# Substitutions in a nanobody against a DUF47 family protein

The starting design is a 125-residue nanobody that rests all three CDR loops against a helical face of its target, a DUF47 family protein from Thermoprotei. All structures and binding effects here are computed, not measured.

Target sequence: MEREELSGVVKSIADRKLVEKYLEELRLLNEMMKSIYSVITRADDIDRNTLEQYIKSINTAKEEIELLKKDVLEYISKTSPTLYHREDWLRIATKIYNATDKAGGVIYRLEYILNKKWQIPTFIRQRLANLTDNVIKIINEFANAMRNMILGEKVYEKFKAIDMLEKEADQEYRSIIFTVLESNIATSSMLLLLNIAEMLEDISDIIAMARDDMHIILLNMP

Starting nanobody: QVQLQESGGGLVQPGGSLRLSCAASGLILDFYSMGWFRQAPGKEREFVAMITSYNGKTDYADSVKGRFTISRDNGKNTVYLQMDSLKPEDTAVYYCAASNMYDTSTLLESYVDSWGQGTQVTVSS

Modelled complex:
């Protein structure tokens, strides 16, 4: 993409400060998702103290993201005309928060399942871990695309990787649906596991849409 | 404040072995991809090895595959590089690197959030 070479001319202090705030939000979201991955992969034998530590870490990161979002919205609203593409930046801010909210929903449901001591069949757990792994990679590629925009590095390869990872996430999600429906587990467990899988796939979709907003910004940079 | 401290470098004969350590403070290894880079005199710093934060996948430069092994001990907040069958071409300053946001294939230098100070490895007859 020829416009990504021009992103090396993102010299507005306003744009750089905004990107730095988004990168911090994405760092925290990344930590939430890695903690979710760990809870899923350790679900069979995680002790209560360790589970509580992961949940506390996730909730703390979510609260920090909420404070950062508030700061971002104030920054966008107060920044002079030198911040181009304010609507596109706002859409990205909203989408990062929406992804964060979905991640909170995932751990909330996982916590409920684990506190009830309901079993997550190994095959389903492995597929949820694979889906979570894809989500982490999508968040990473988006964050690194945003970092590359500041560094003047190529962004298109990251956008392309997000497309591939989103397709993989969709395929894994579809597989989870049928795996869960064909399993012999209680309906309450089935509903929560389907919700978790859907919310994980929703995060991948949300980040891909935020990538589209960033793509518009790059195509229209002065 | 994130700090990375390398140790374990030194002088070794060709065919010998060394184990580098990178002690981390100010970060939780569970959230960071860790890697090693090296810089030979007069050359650019190059990727050597990485290990991802959450699923433990590894990647290596072609020049070190089969000879070097990266590992991590999250309980000690330490990353290791086991270097076997050392060659004179491995002579370099080795740097520990950390990145919160790169858990895919080869760790690029531009994605490194924190660097160590480096430890010298010299392979000579």
């Amino acid at each position: 993409m020829e416009r990504e070479e021009l992103s090396g001319v993102v010299k507005s202090i306003a744009d750089r400060k905004l990107v730095e705030k988004y990168l911090e939000e994405l760092r925290l979201l990344n930590e939430m998702m890695k903690s979710i991955y760990s809870v899923i992969t350790r679900a069979d034998d995680i002790d209560r103290n360790t589970l509580e530590q992961y949940i506390k870490s996730i909730n703390t990161a979510k609260e920090e993201i909420e404070l950062l979002k508030k700061d971002v919205l104030e920054y966008i609203s107060k920044t002079s005309p030198t911040l181009y593409h304010r609507e596109d930046w706002l859409r990205i801010a909203t989408k990062i928060y929406n992804a964060t909210d979905k991640a909170g929903g995932v751990i909330y449901r996982l916590e409920y399942i684990l506190n009830k001591k309901w079993q997550i069949p190994t095959f389903i757990r492995q597929r949820l871990a694979n889906l979570t792994d894809n989500v982490i990679k999508i968040i990473n590629e988006f964050a690194n695309a945003m970092r590359n925009m500041i560094l003047g590095e190529k962004v298109y390869e990251k956008f392309k990787a997000i497309d591939m990872l989103e397709k993989e996430a969709d395929q894994e999600y579809r597989s989870i649906i049928f795996t869960v429906l064909e399993s012999n587990i209680a309906t309450s467990s089935m509903l929560l596991l389907l919700n978790i899988a859907e919310m994980l796939e929703d995060i991948s979709d949300i980040i891909a849409m935020a990538r589209d907003d960033m793509h518009i910004i790059l195509l229209n940079m002065p | 404040q994130v700090q990375l401290q390398e140790s374990g470098g030194g002088l070794v004969q060709p065919g010998g072995s060394l184990r580098l350590s990178c002690a981390a403070s100010g970060l939780i290894l569970d959230f960071y991809s860790m890697g090693w880079f090296r810089q030979a005199p007069g050359k650019e710093r190059e990727f050597v090895a990485m290990i991802t934060s959450y699923n433990g996948k590894t990647d290596y430069a072609d020049s070190v595959k089969g000879r070097f092994t990266i590992s991590r001990d999250n309980g000690k907040n330490t990353v290791y590089l086991q270097m076997d069958s050392l060659k004179p071409e491995d002579t370099a300053v080795y740097y520990c690197a950390a990145s919160n946001m790169y858990d895919t294939s080869t760790l690029l230098e531009s994605y490194v959030d924190s660097w160590g100070q480096g430890t010298q490895v010299t392979v000579s007859s």

Numbering runs sequentially along each chain, without an antibody scheme. In CDR1, Phe31 lies against target Glu31 and Lys34. In CDR2, Tyr54 and Asn55 touch target Tyr37 and hydrogen-bond to Asp133. In CDR3, Met101 meets target Leu26, Arg27 and Ala143, Asp103 forms a salt bridge with target Lys34, and Tyr111 leans on target Asn144 and Arg147.

Every substitution is in the nanobody, and each mutant is compared with the parent, the best design so far.

## Asn100Tyr/Tyr111His

Asn100Tyr/Tyr111His is predicted to destabilize the complex greatly. The parent's Asn100 sits against target Arg27, with backbone hydrogen bonds to target Asn30 and Lys34. Tyrosine may crowd this spot, while histidine may miss Tyr111's hydrogen bond to target Asn148. The mutant cannot be placed reliably, so both explanations are conjecture.

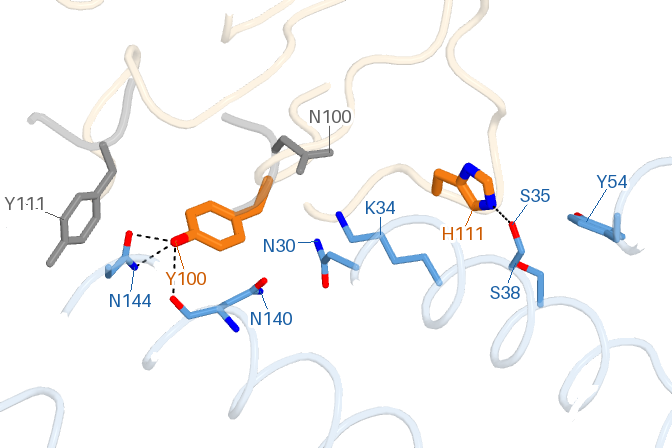
Asn100Tyr/Tyr111His near target Asn30, Lys34 and Asn144, with old side chains gray, new ones orange and target residues blue. In every panel, a dashed line is a polar contact in that particular model; the text goes by what most predictions agree on, which may be fewer bonds.

## Phe31Asn/Tyr102Gln

The modelled complex is less stable with Phe31Asn/Tyr102Gln, and its geometry is uncertain. Tyr102 in CDR3 only grazes target Asn140 and Asn144, so the likelier cost is losing the Phe31 ring, which can cover the aliphatic stems of target Glu31 and Lys34.

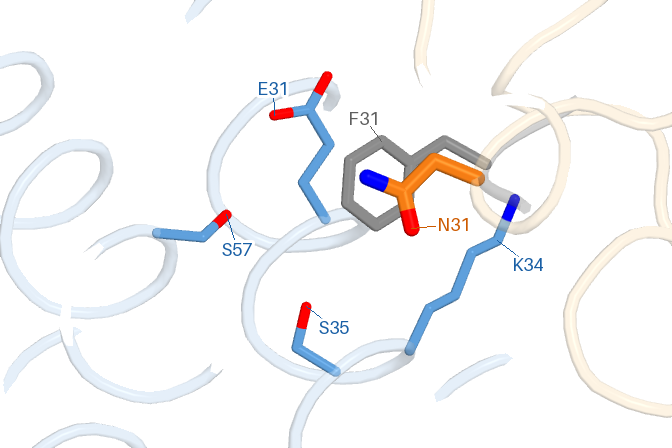
Phe31Asn beside target Glu31, Lys34 and Ser35.

## Tyr54Asp/Tyr102Phe

A large destabilization is predicted for Tyr54Asp/Tyr102Phe, with no dependable binding orientation. Tyr54 normally nestles among target Lys34, Tyr37, Asp133 and Ile136. Aspartate would give up that aromatic surface and bring a negative charge toward target Asp133, probably a greater disturbance than removing the Tyr102 hydroxyl.

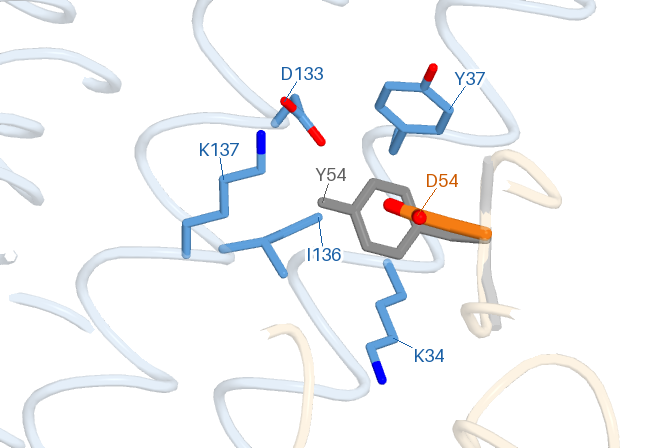
Tyr54Asp overlaid on the parent's pose, near target Lys34, Tyr37 and Asp133.

## Tyr54Leu/Tyr111Glu

Tyr54Leu/Tyr111Glu is expected to destabilize the complex severely, and its placement is unresolved. Leucine is hydrophobic but cannot hydrogen-bond to target Asp133. Glutamate could in principle pair with target Arg147, yet it lacks the flat ring that Tyr111 lays against that residue.

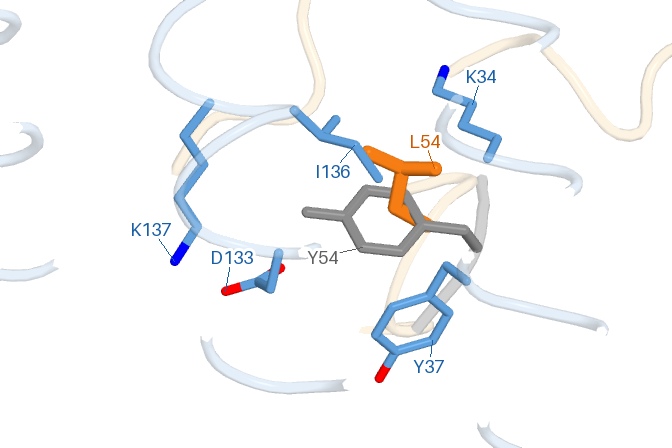
Tyr54Leu overlaid on the parent's pose, among target Tyr37, Asp133 and Ile136.

## Asn100Thr/Met101Gln

Asn100Thr/Met101Gln leaves predicted stability about the same, and the parent is kept. Thr100 still touches target Arg27 but loses the backbone hydrogen bonds. Gln101 leaves methionine's partners and merely brushes target Asn140, Asn144 and Arg147. The contacts do not explain why these losses are tolerated.

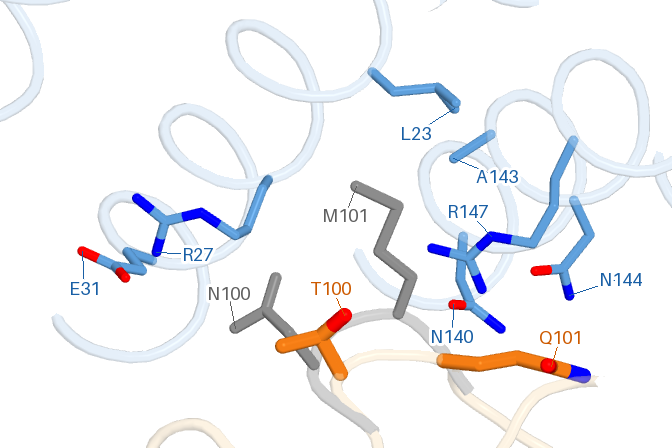
Asn100Thr/Met101Gln with target Arg27, Asn140, Ala143 and Asn144.

## Ser53Ile/Tyr54Trp/Asp103Asn/Tyr111Ala

Ser53Ile/Tyr54Trp/Asp103Asn/Tyr111Ala sharply destabilizes the modelled complex, leaving no trustworthy structure. In the parent, Ser53 and Asp103 both engage target Lys34, and their replacements remove a hydroxyl and a negative charge. Tryptophan also enlarges position 54, and alanine strips the ring from 111, so no single cause stands out.

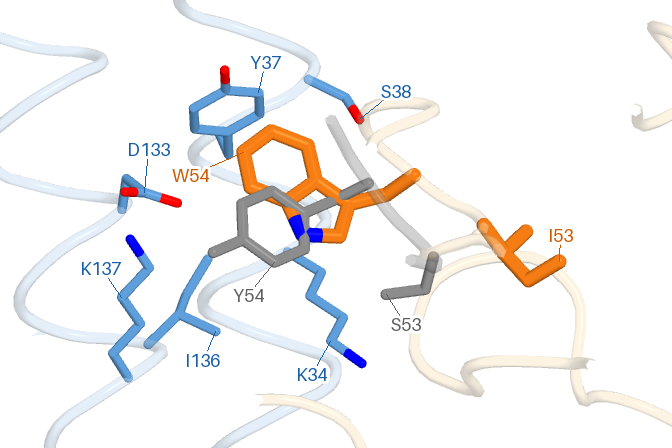
Ser53Ile and Tyr54Trp overlaid on the parent's pose, near target Lys34, Tyr37 and Asp133.

## Met101Phe/Thr106Gly

Met101Phe/Thr106Gly is predicted to stabilize the complex greatly and becomes the parent. Phe101 keeps methionine's contacts with target Leu26, Arg27 and Ala143, reaches target Asn30 and Asn140, and adds a backbone hydrogen bond to target Asn144. A broad, rigid ring plausibly fills this patch better than a flexible chain. Position 106 has no persistent contact before or after, although glycine could help by reshaping CDR3.

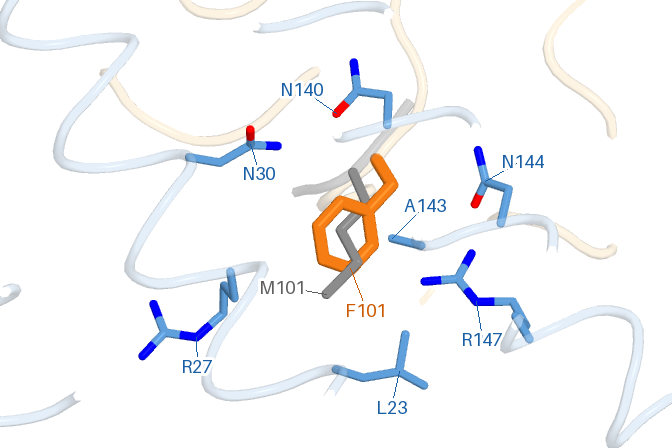
Met101Phe among target Arg27, Asn30, Asn140 and Ala143.

## Tyr32Leu/Tyr54Phe/Asn55Gly/Asp113His

Predicted stability falls steeply with Tyr32Leu/Tyr54Phe/Asn55Gly/Asp113His, and no clear binding mode emerges. Tyr32 only skims target Arg27, but the other substitutions remove the CDR2 groups that hydrogen-bond to target Asp133 and the charge that pairs Asp113 with target Arg147. These polar losses may together account for the drop.

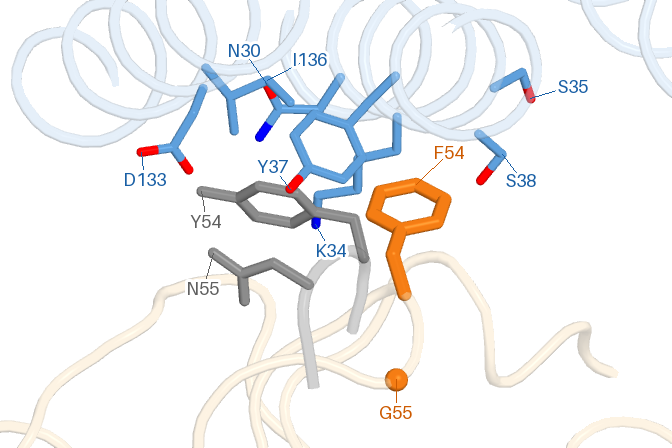
Tyr54Phe and Asn55Gly overlaid on the parent's pose, beside target Tyr37 and Asp133.

## Ser99Ala/Asn100His

Ser99Ala/Asn100His stabilizes the computed complex, and both substitutions are carried forward. His100 retains the contact with target Arg27 and also touches and hydrogen-bonds to target Glu31, a suitable partner for an imidazole donor. Position 99 stays out of steady contact.

Nearby, Tyr102 settles against target Asn140 and gains backbone hydrogen bonds to it and Asn144, while Ser53, Phe101 and Asp103 lose hydrogen bonds. The gain may reflect this rearrangement as well as the histidine.

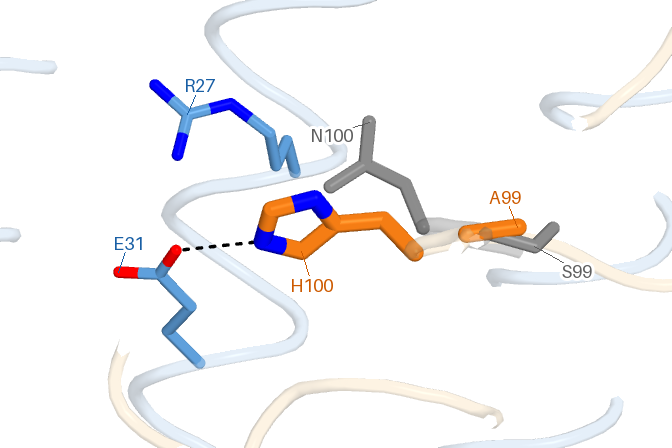
Ser99Ala/Asn100His beside target Arg27 and Glu31.

## His100Leu/Thr104Lys

His100Leu/Thr104Lys is predicted to be strongly destabilizing and yields no reliable arrangement. Leucine cannot replace histidine's hydrogen bond to target Glu31. Thr104 lightly touches target Glu141, so lysine might seem attractive there, but any benefit fails to rescue the pair.

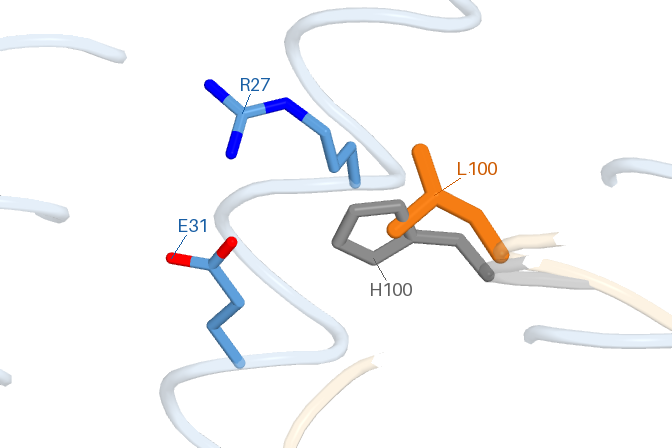
His100Leu beside target Arg27 and Glu31.

## Tyr54Lys/Tyr111His

With Tyr54Lys/Tyr111His, the modelled complex is far less stable and its orientation doubtful. Lysine could complement target Asp133, but probably cannot reproduce a ring's fit against target Tyr37 and Ile136. Histidine likewise offers target Asn144 and Arg147 less surface than tyrosine.

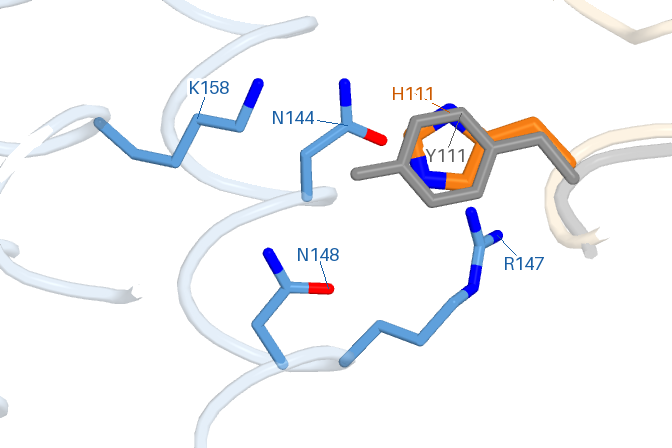
Tyr111His overlaid on the parent's pose, near target Asn144, Arg147 and Asn148.

## Tyr32Val/Tyr102Phe

Tyr32Val/Tyr102Phe is predicted to be roughly neutral and is not retained. Phe102 preserves the backbone hydrogen bonds, which need no hydroxyl, and extends to target Ile136 and Lys137. Val32 grazes target Lys34, and Thr104 gains a backbone hydrogen bond to target Glu141. Repulsion may offset these gains, since Lys57 now approaches target Lys137 and Asp103 approaches target Glu141.

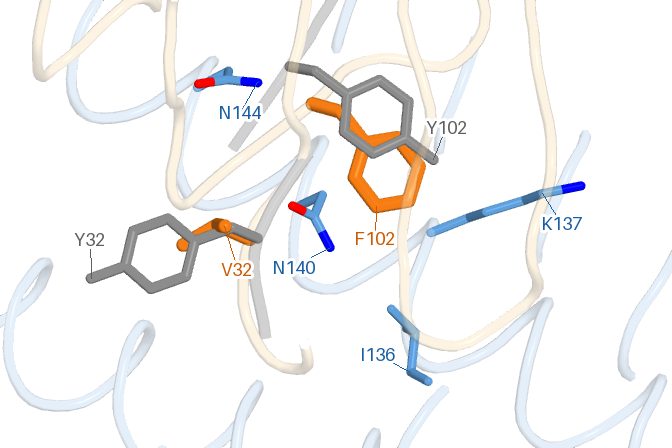
Tyr32Val/Tyr102Phe with target Ile136, Lys137, Asn140 and Asn144.

## Phe31Asp/Thr52Ile/His100Gln/Ser105Gly

Phe31Asp/Thr52Ile/His100Gln/Ser105Gly brings a large predicted destabilization. Target Glu31 seems central: it now faces the negative Asp31 instead of a ring, and it loses its hydrogen bond because Gln100 touches only target Arg27. Positions 52 and 105 make no lasting contact in either design.

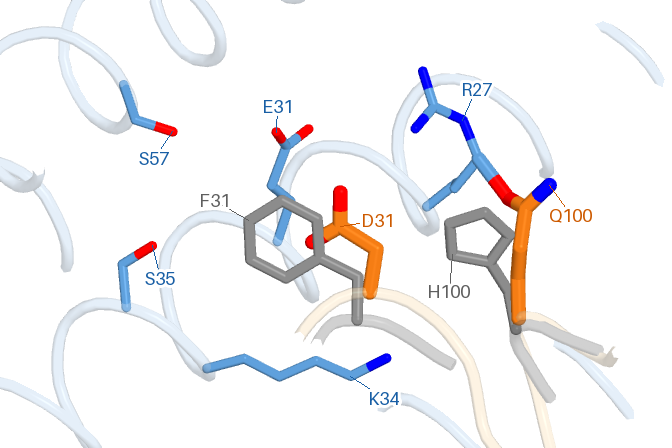
Phe31Asp and His100Gln near target Arg27, Glu31 and Lys34.

## Phe31Leu/Lys57Ser/His100Asn/Thr104Asp

Phe31Leu/Lys57Ser/His100Asn/Thr104Asp is expected to destabilize the complex greatly. Leu31 rests on target Lys34 and Ser35, and Asn100 regains a backbone hydrogen bond to target Lys34, but both lose hold of target Glu31. Asp104 lies near the like-charged target Glu141, a possible further cost, while position 57 has no steady partner.

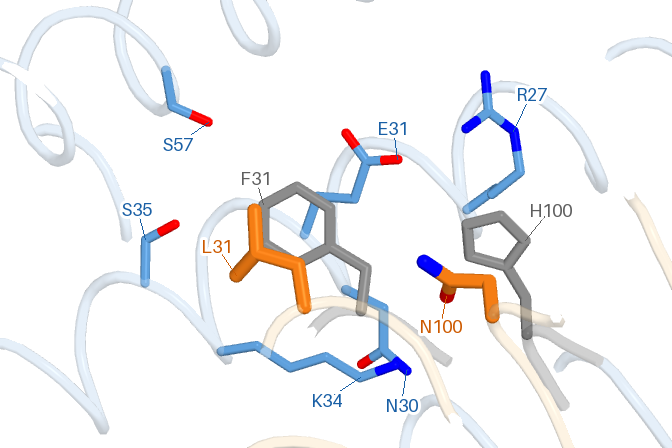
Phe31Leu and His100Asn near target Arg27, Glu31, Lys34 and Ser35.

## Ser33Ala/Ser53Gly/Lys57Ser/Thr104Asp

Ser33Ala/Ser53Gly/Lys57Ser/Thr104Asp is predicted to stabilize the complex and is kept. None of these positions holds a steady contact afterward, and only Thr104 brushed target Glu141 before, so contacts do not explain the gain. Lys57Ser and Thr104Asp also occur in the preceding mutant, which suggests that its loss came mainly from Phe31Leu, His100Asn or both.

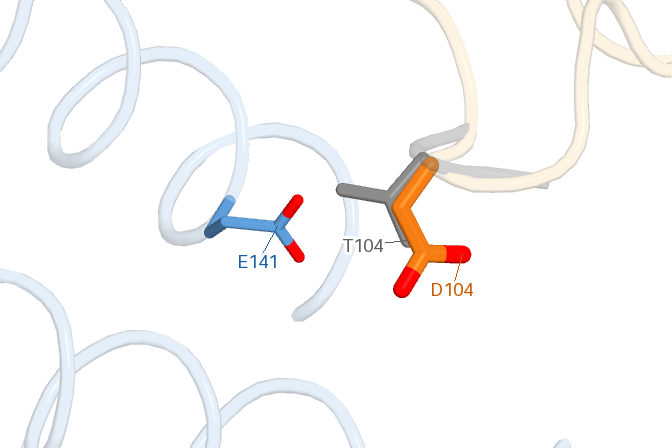
Thr104Asp with target Glu141.

## What the target wants

The best design is Ser33Ala/Ser53Gly/Lys57Ser/Ser99Ala/Asn100His/Met101Phe/Thr104Asp/Thr106Gly. Its interface is confidently modelled, and its complex is predicted to be far more stable than the starting one.

Final nanobody: QVQLQESGGGLVQPGGSLRLSCAASGLILDFYAMGWFRQAPGKEREFVAMITGYNGSTDYADSVKGRFTISRDNGKNTVYLQMDSLKPEDTAVYYCAAAHFYDDSGLLESYVDSWGQGTQVTVSS

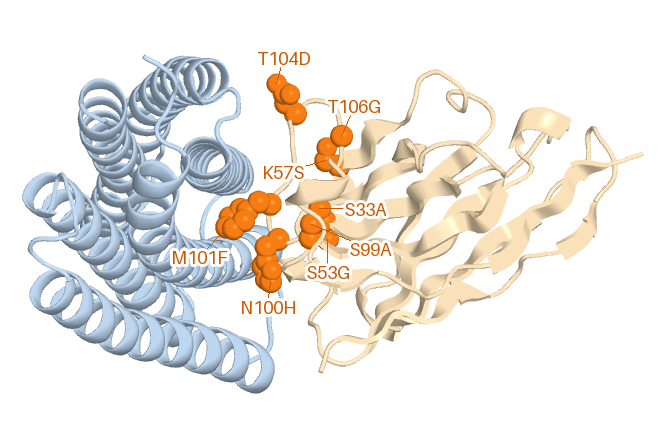
The final complex, with the target pale blue, the nanobody pale orange and side chains that differ from the start as orange spheres.

The predictions favor aromatic rings spread across the helices, supported by polar contacts. Phe101 covers target Leu26, Arg27, Asn140 and Ala143, while Phe31 and the hydrogen-bonding His100 converge on target Glu31. Tyr54 and Tyr111 each combine a ring with a hydrogen bond, to target Asp133 and Asn148 respectively. Asn55 also bonds to target Asp133, and the acidic Asp103 now pairs with target Lys158. Position 102 hydrogen-bonds through the backbone and appears to accept tyrosine or phenylalanine.

The predictions disfavor giving up contact with target Glu31 or placing a negative charge beside it. Every mutant that replaces Phe31, Tyr54 or Tyr111 is also less stable in the models. Because substitutions always come in groups, these assignments remain inferences, but they favor keeping those rings alongside histidine at 100 and phenylalanine at 101.